Antibody variants against a Campylobacterales plasmid stabilization protein

An arginine juts from a helix of the target, a plasmid stabilization system protein from Campylobacterales, and meets the heavy-chain loops of an antibody Fv. The site around it offers both hydrophobic surface and acidic side chains.

Target sequence: MQQTPYLSKDFLSQLDAILDFYSKDSIETTRAFYSELVERLKSISYMPYRFRKNKTINREDTRDLIFKGYVVVFRIEQDHIKILAIYKHNLTPYS

Starting antibody: VH: EVTLKESGPALVKPTQTLTLTCTFSGFSSSGSDVTAGWIRQPPGKALEWLANISFFDQKVYNPSLKNRLTISKDTSKNQVVLTMTNMDPVDTATYYCARSLGSILYVWGQGTMVTVSS VL: DIQMTQSPSSLSASVGDRVTITCLASEDINKRLAWYQQKPGKAPKLLIYAASRLQSGVPSRFSGSGSGTDYTLTISSLQPEDFATYYCQQSKSLSLTFGGGTKVEIK

This is the structural model for those sequences.
């Protein structure tokens, strides 16, 4: 399986908005977030079924990566990983 | 401190293909990804964005020039390359590369002047 | 395609003056705007990103403001080194566009 994932248009647009939001703190901090995300996305290709199934889409081939409060949705395809979306994790804890 | 330098021909004949290389220097760690945009500026005129390349080789082009442009990168050489086909005298400009973070162009090279004439 | 309209196209000012440059977007760009300074014969330099955030090393006399479609770069007290051309650039779209530039000249 290829280490480099395929990135969807939706993901790229959503990521651009997240990076623009982060850049309000500093470009250096935003570059660090970006670099870490890249490494995490590359890591998906190693045993990708270890990630939890996306509950909304509910397919065996569609999984979630949790990264710094964001959900990255991806699909496991025959020879690569396809990154479908990134969005802020909705954390409304039940207490 | 990361710096960028453009290289390529100073003179190109009409209809020829221009190839420009942007070389990154000053990475503090190995394996740093090269993400860049290309921007041009005709003499005395405004900046015009040409293309961006991001991590995982994702590419975005200026829609008015898309059919003439190709952007690529070689992370092992710390380089981003722009190719522009069918050059015309109106394409005479200073060509800049700039390090990108998303759509923010935060470190610029010094630029390289390209003249298109017979 | 998001059009960026800068005004004025040029202005003359004296050292110590307060200078205001405006940039109008053809649609709401949600503060996804950068400002660049370019001195003659030099590459552009990022001044402000996210409409109001100063890039590292940029003097505090520079400030950015605005929302929606209307954005402003302000130089509170113009210095000799500030005579340059200034460009805005939207980053709402993946397809980037620059304003036409504002040349700030010594009076």
């Amino acid at each position: 399986m290829q280490q480099t994932p395929y990135l969807s248009k939706d993901f790229l647009s959503q990521l651009d908005a997240i990076l623009d939001f982060y850049s309000k703190d500093s470009i250096e901090t935003t570059r660090a977030f970006y670099s870490e995300l890249v490494e995490r996305l590359k890591s998906i290709s190693y045993m990708p079924y270890r990630f939890r199934k996306n509950k909304t889409i509910n397919r065996e081939d569609t999984r979630d990566l949790i990264f710094k409060g964001y959900v990255v949705v991806f699909r496991i395809e025959q020879d690569h990983i396809k990154i479908l979306a990134i969005y802020k994790h909705n954390l409304t804890p039940y207490s | 401190e990361v710096t960028l330098k453009e290289s390529g021909p100073a003179l190109v004949k009409p209809t020829q293909t221009l190839t420009l290389t942007c070389t990154f220097s000053g990475f503090s760690s190995s394996g740093s990804d090269v993400t860049a945009g290309w921007i041009r500026q005709p003499p005395g005129k405004a900046l015009e964005w040409l293309a961006n390349i991001s991590f995982f080789d994702q590419k975005v082009y200026n829609p008015s020039l898309k059919n003439r442009l190709t952007i690529s990168k070689d992370t092992s050489k710390n380089q981003v390359v722009l190719t522009m086909t069918n050059m015309d005298p109106v394409d005479t400009a200073t060509y800049y590369c700039a390090r990108s973070l998303g759509s923010i162009l935060y470190v610029w090279g010094q630029g390289t002047m390209v003249t298109v004439s017979s | 395609d998001i059009q960026m309209t800068q005004s004025p196209s040029s202005l003359s000012a004296s050292v110590g003056d307060r200078v205001t440059i405006t940039c109008l977007a053809s649609e709401d760009i949600n503060k996804r705007l950068a400002w660049y300074q370019q001195k003659p014969g030099k590459a552009p330099k990022l001044l402000i990103y996210a409409a109001s955030r100063l890039q590292s090393g940029v003097p505090s006399r520079f400030s950015g403001s605005g929302s929606g479609t209307d954005y402003t770069l302000t130089i509170s007290s113009l210095q000799p080194e500030d005579f340059a051309t200034y460009y805005c650039q939207q980053s709402k779209s993946l397809s980037l566009t620059f304003g036409g530039g504002t040349k700030v000249e010594i009076k």

The structures and binding effects described here are all computed predictions, and experiments might show something different. Numbering runs sequentially along each chain, without a standard antibody scheme. Each round mutates the working design, the best variant so far, which is replaced only when a variant outranks it.

1. What happens with heavy-chain Q58E, S100A and S103L together? Gln58 rests against target Leu7, Ser100 makes a backbone hydrogen bond to target Arg31, and Ser103 hydrogen-bonds to target Asp16. Predicted affinity falls. No reliable pose emerges, so the new contacts are unknown. Removing the hydroxyl beside Asp16 is a plausible cost, but the mutations cannot be judged separately.

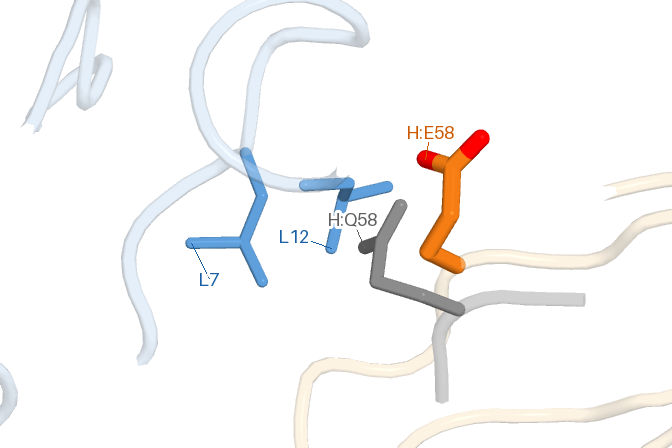
Heavy-chain Q58E near target Leu7 and Leu12, with the old side chain in gray, the new one in orange and target residues in blue. Throughout, dashed lines are the polar contacts of just the one model drawn; the text follows the consensus of the predictions, so the two can differ.

2. How does light-chain R32S fare, replacing an arginine that lies against target Ala17 and Asp20? Predicted affinity is about the same. The serine finds no lasting contact, suggesting that the arginine adds little at this stage, and the working design keeps it.

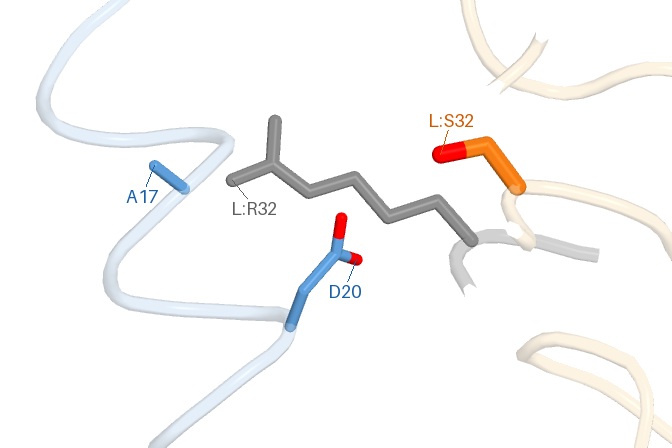
Light-chain R32S beside target Ala17 and Asp20.

3. What do heavy-chain F55Y, F56Y and Q58L do? Phe55 touches target Leu7, Leu15, Tyr34 and Val38; Phe56 covers target Thr4, Pro5, Leu7, Val38, Leu41 and Lys42; Gln58 also meets Leu7. The variant is a poorer predicted binder and cannot be placed with confidence. Added hydroxyls may suit this largely hydrophobic patch badly, though Q58L could also be responsible.

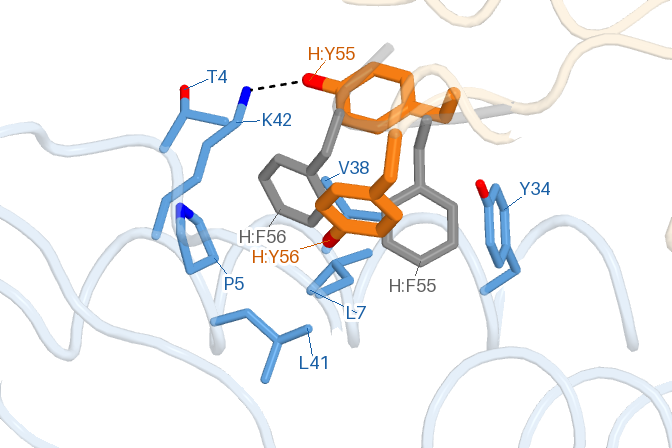
Heavy-chain F55Y and F56Y among target Thr4, Pro5, Leu7, Tyr34, Val38, Leu41 and Lys42.

4. What comes of heavy-chain R99Q, which removes a positive charge close to target Arg31? Predicted affinity holds roughly level. Gln99 only grazes Arg31, while heavy-chain Tyr106 gains a hydrogen bond to it. The like charges apparently cost little, and the mutation is not kept.

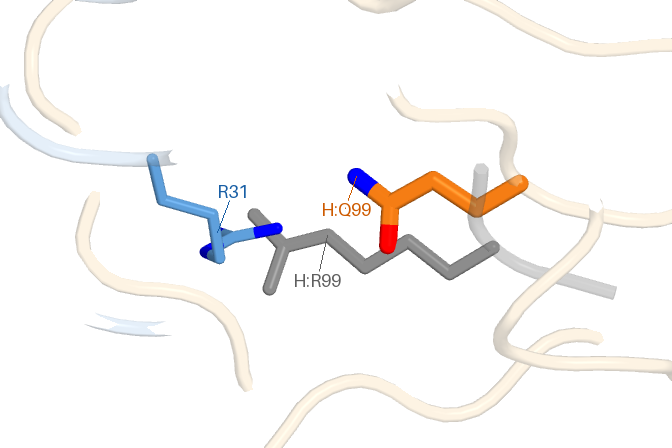
Heavy-chain R99Q next to target Arg31.

5. How about heavy-chain I104N with light-chain A50Q and R53Q? Ile104 skims target Asp20, Ser23 and Ile27, Ala50 just reaches Ser23, and Arg53 leans on target Lys24. Predicted affinity hardly moves. Asn104 stays peripheral and Gln53 still meets Lys24. Gln50 reaches Asp20 as light-chain Arg32 loses it, so gains and losses may cancel.

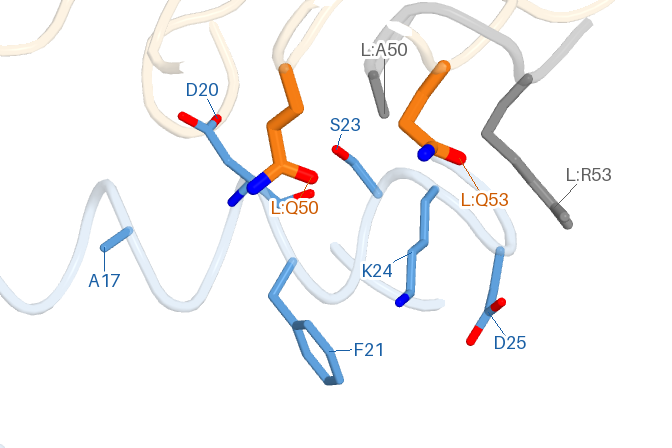
Light-chain A50Q and R53Q near target Asp20, Ser23, Lys24 and their neighbors.

6. What follows from heavy-chain L101W, where the leucine nestles among target Ile27, Thr30, Arg31 and Tyr34? Predicted affinity falls. The modelled pose is uncertain, but tryptophan may be too bulky for the space along this helix.

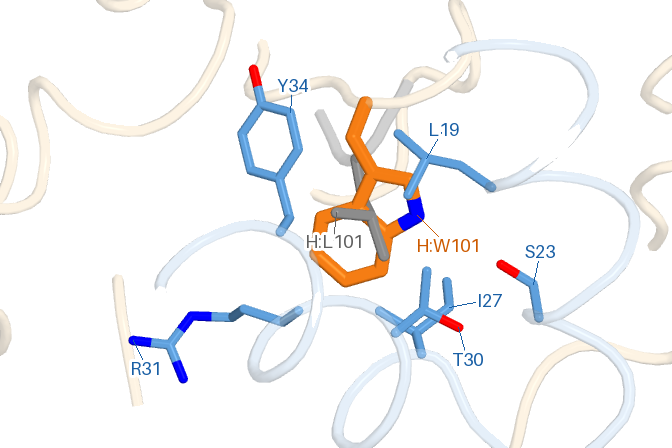
Heavy-chain L101W amid target Leu19, Ser23, Ile27, Thr30, Arg31 and Tyr34.

7. What is the effect of light-chain R32N, Y49E and A50L? Arg32 contacts target Ala17 and Asp20. Tyr49 lies against target Ser23 and Ile27 and hydrogen-bonds to the Ser23 backbone, while Ala50 brushes Ser23. This is a much poorer predicted binder, with no dependable pose. Making the light chain more negative near target Asp20 could cause repulsion, although no single mutation can be blamed.

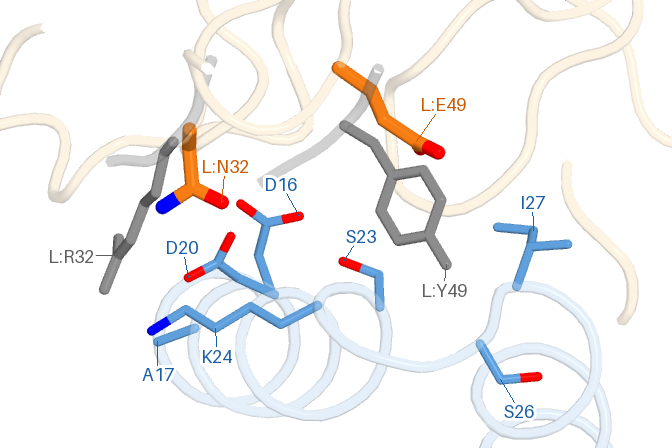
Light-chain Y49E and R32N with target residues including Asp16, Asp20, Ser23 and Ile27.

8. How does light-chain S91D turn out, given a serine at the fringe of target Asp16 and Asp20? Predicted affinity falls. The new carboxylate sits close to Asp20, making charge repulsion the likely reason.

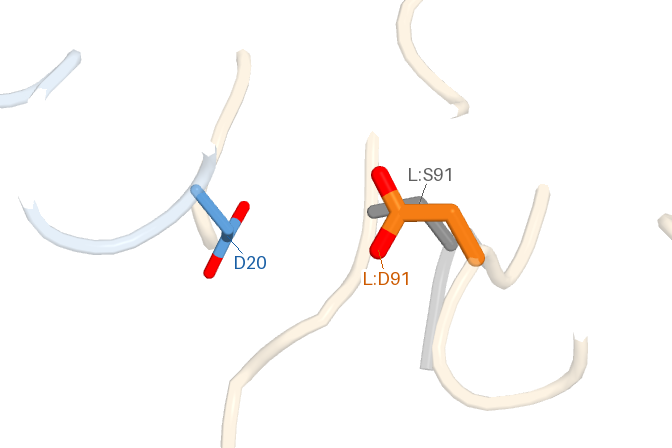
Light-chain S91D beside target Asp20.

9. What does light-chain Y49S do, removing the framework ring that lies against target Ser23 and Ile27? Predicted affinity rises, and this becomes the working design. Ser49 makes only faint contact with Ser23, and the tyrosine's hydrogen bond is gone, so the contacts do not explain the gain.

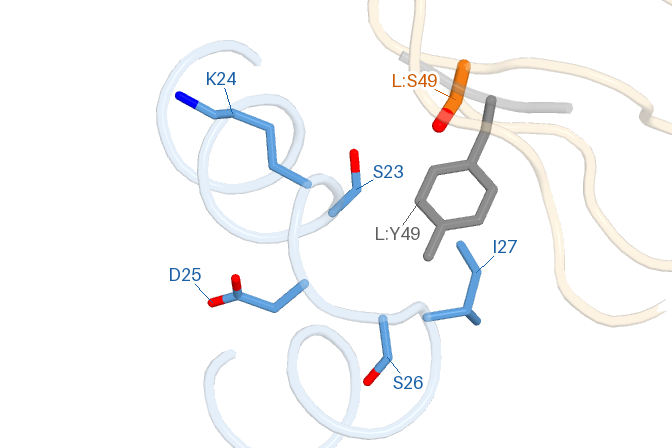
Light-chain Y49S alongside target Ser23 through Ile27.

10. What happens with heavy-chain S54W, where the serine scarcely reaches target Tyr34? The variant is a better predicted binder and is carried forward. Trp54 spreads over target Leu12, Leu15 and Asp16, and light-chain Arg32 gains a salt bridge to Asp16. The broad ring probably buries helix surface that serine leaves uncovered.

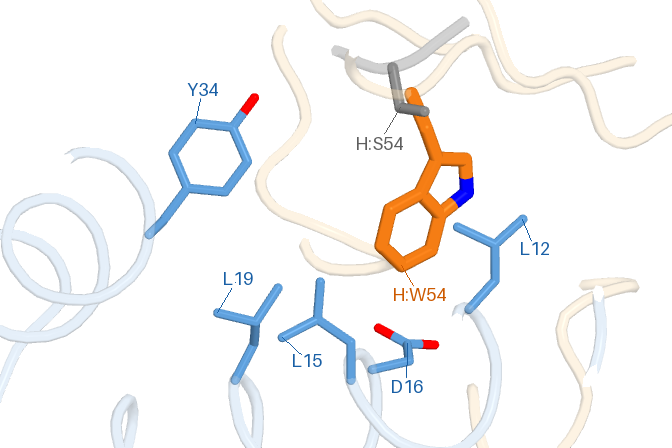
Heavy-chain S54W with target Leu12, Leu15, Asp16, Leu19 and Tyr34.

11. How do heavy-chain F55P and I104R fare with light-chain S49Y? Phe55 now contacts target Leu7, Phe11, Leu15, Tyr34, Val38 and Leu41. Ile104 grazes target Leu19, Asp20, Ser23 and Ile27, and Ser49 now hydrogen-bonds to Ser23. Predicted affinity rises, and all three enter the working design, undoing round 9. Pro55 keeps only Tyr34 and Val38, while Tyr49 skims target Asp20 and Asp25. Arg104 forms a salt bridge with Asp20 and a hydrogen bond to the Leu19 backbone. That pairing may outweigh the lost packing, but no variant isolates it.

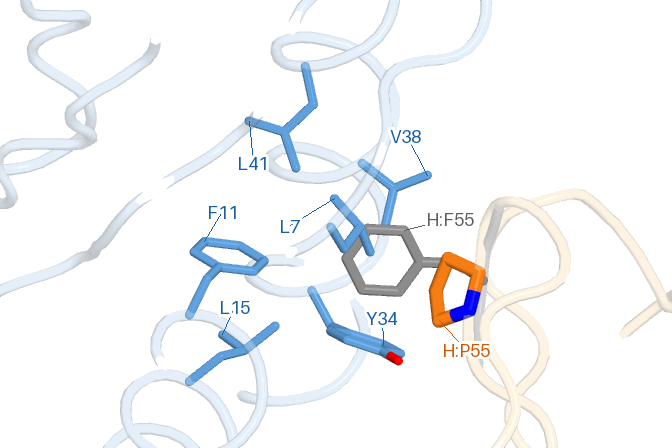
Heavy-chain F55P among target Leu7, Phe11, Leu15, Tyr34, Val38 and Leu41.

12. What comes of heavy-chain W54S, with the tryptophan now resting on target Leu12 and Asp16? Predicted affinity falls. Ser54 only brushes target Leu12 and Tyr34, and heavy-chain Ser103 shifts its hydrogen bonding from target Asp16 to Asp20. As in round 10, the ring seems to supply useful packing, and it may also steady the neighboring loop.

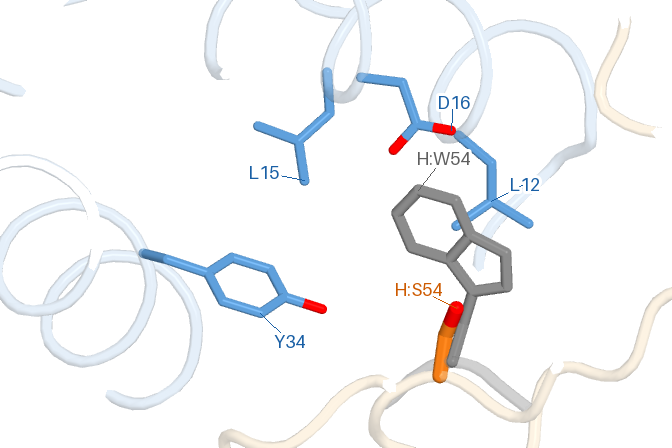
Heavy-chain W54S with target Leu12, Leu15, Asp16 and Tyr34.

13. What does heavy-chain G102R do at a glycine in light contact with target Asp16 and Leu19? Predicted affinity falls sharply. Arg102 forms a salt bridge with Asp16 and presses against target Leu19 and Tyr34, but heavy-chain Trp54 loses its hold on target Leu12 and Asp16. The long side chain probably crowds out the ring, costing more than the salt bridge returns.

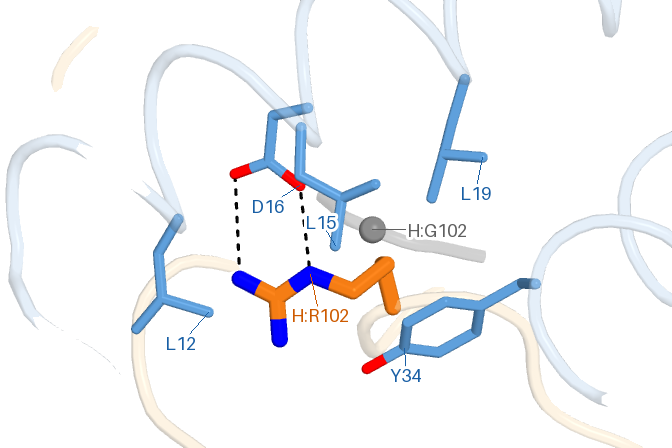
Heavy-chain G102R amid target Leu12, Leu15, Asp16, Leu19 and Tyr34.

14. How about heavy-chain W54F and P55F with light-chain K92D? Trp54 covers target Leu12 and Asp16, Pro55 meets target Tyr34 and Val38, and Lys92 grazes target Ser13. The result is a far poorer predicted binder. Phe54 retains only Leu12, Phe55 reaches the same residues as proline, and Asp92 remains marginal. A smaller ring at 54 and added negative charge near an acidic helix may both contribute, in unknown shares.

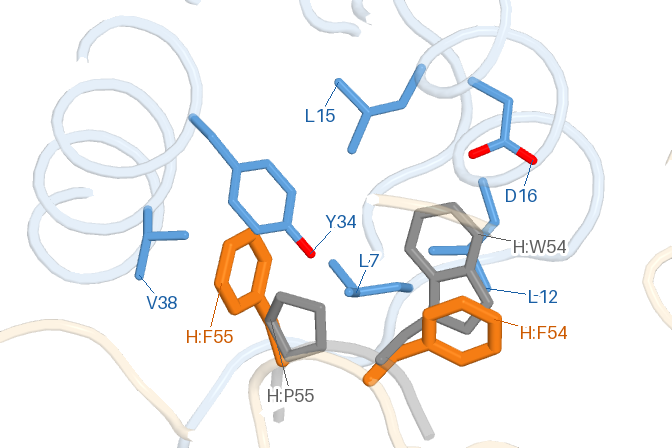
Heavy-chain P55F and W54F near target Leu7, Leu12, Leu15, Asp16, Tyr34 and Val38.

15. What follows from light-chain N30Y, where the asparagine just reaches target Phe21? Predicted affinity is essentially unchanged. Tyrosine engages Phe21 no more closely, probably because the position lies at the interface's edge.

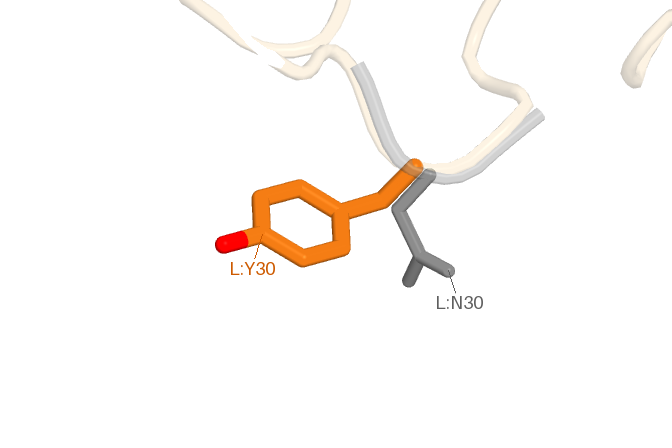
Light-chain N30Y, with no target residue near enough to draw.

16. What is the effect of heavy-chain S28K, at a serine that skims target Arg31? Predicted affinity stays about where it was. The lysine makes no persistent contact and presumably faces solvent.

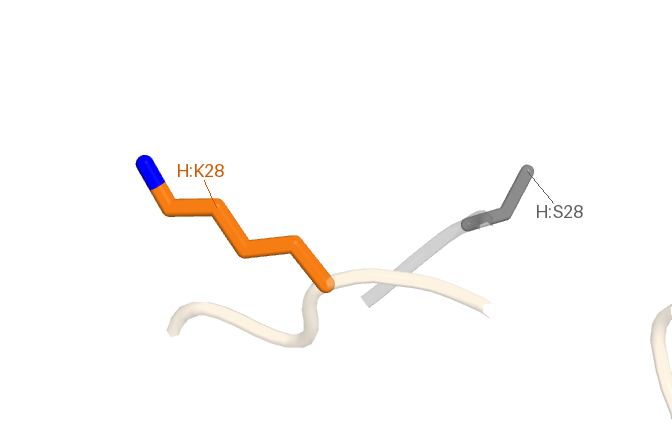
Heavy-chain S28K, with the old binder overlaid on the new pose and no target residue close enough to show.

17. How do heavy-chain W54M, P55M and G102N turn out? Trp54 lies on target Leu12 and Asp16, Pro55 on target Tyr34 and Val38, and Gly102 brushes target Asp16 and Leu19. Predicted affinity falls. Met54 keeps only Leu12, although Met55 adds target Leu7 and a backbone hydrogen bond to Tyr34. Asn102 touches target Leu15 and hydrogen-bonds to Asp16 and the Leu12 backbone. These contacts may not repay the loss of the ring or of the loop shapes that proline and glycine allow, but the causes cannot be separated.

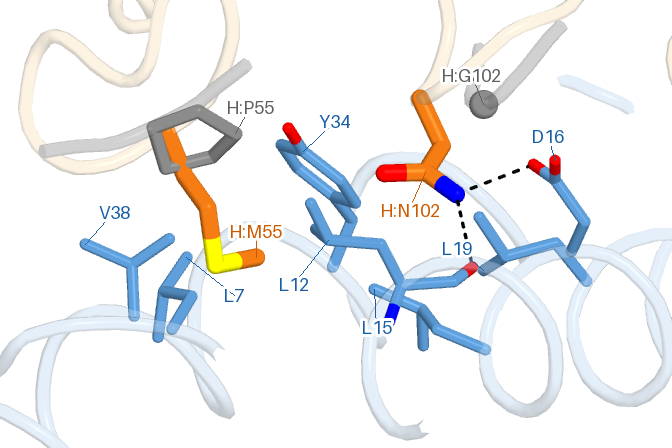
Heavy-chain P55M and G102N among target Leu7, Leu12, Leu15, Asp16, Leu19, Tyr34 and Val38.

The best design overall is that of round 11, a far better predicted binder than the start, with a confidently modelled interface. It carries heavy-chain S54W, F55P and I104R and the starting light chain.

Final sequence: VH: EVTLKESGPALVKPTQTLTLTCTFSGFSSSGSDVTAGWIRQPPGKALEWLANIWPFDQKVYNPSLKNRLTISKDTSKNQVVLTMTNMDPVDTATYYCARSLGSRLYVWGQGTMVTVSS VL: DIQMTQSPSSLSASVGDRVTITCLASEDINKRLAWYQQKPGKAPKLLIYAASRLQSGVPSRFSGSGSGTDYTLTISSLQPEDFATYYCQQSKSLSLTFGGGTKVEIK

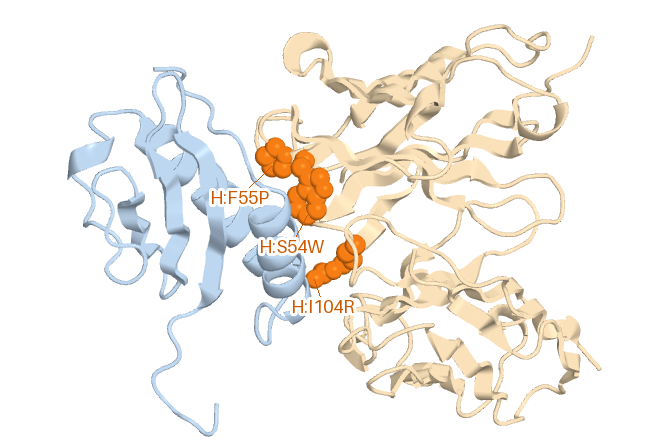
The whole final complex, with the target in pale blue, the binder in pale orange and side chains that differ from the start as orange spheres.

What does this target want from a binder? The predictions favor hydrophobic cover from the heavy chain: a large ring at 54 over target Leu12 and Asp16, Phe56 on the patch around target Leu7, Val38 and Leu41, and a leucine-sized residue at 101 between target Ile27 and Tyr34. Trp54 has the clearest support, having been both added and removed on its own. Proline is accommodated at heavy-chain 55, though its separate effect is unknown.

At target Asp16 and Asp20, the predictions favor hydrogen-bond donors and positive charge, supplied by heavy-chain Ser103 and Arg104 and light-chain Arg32. Target Arg31 hydrogen-bonds to heavy-chain Tyr106 and appears to tolerate a nearby arginine.

The predictions disfavor an acid at light-chain 91, tryptophan at heavy-chain 101 and a long side chain in place of heavy-chain Gly102. Less certainly, they disfavor tyrosines at heavy-chain 55 and 56. Even a new salt bridge can lower predicted affinity when it comes at the expense of a neighbor's packing.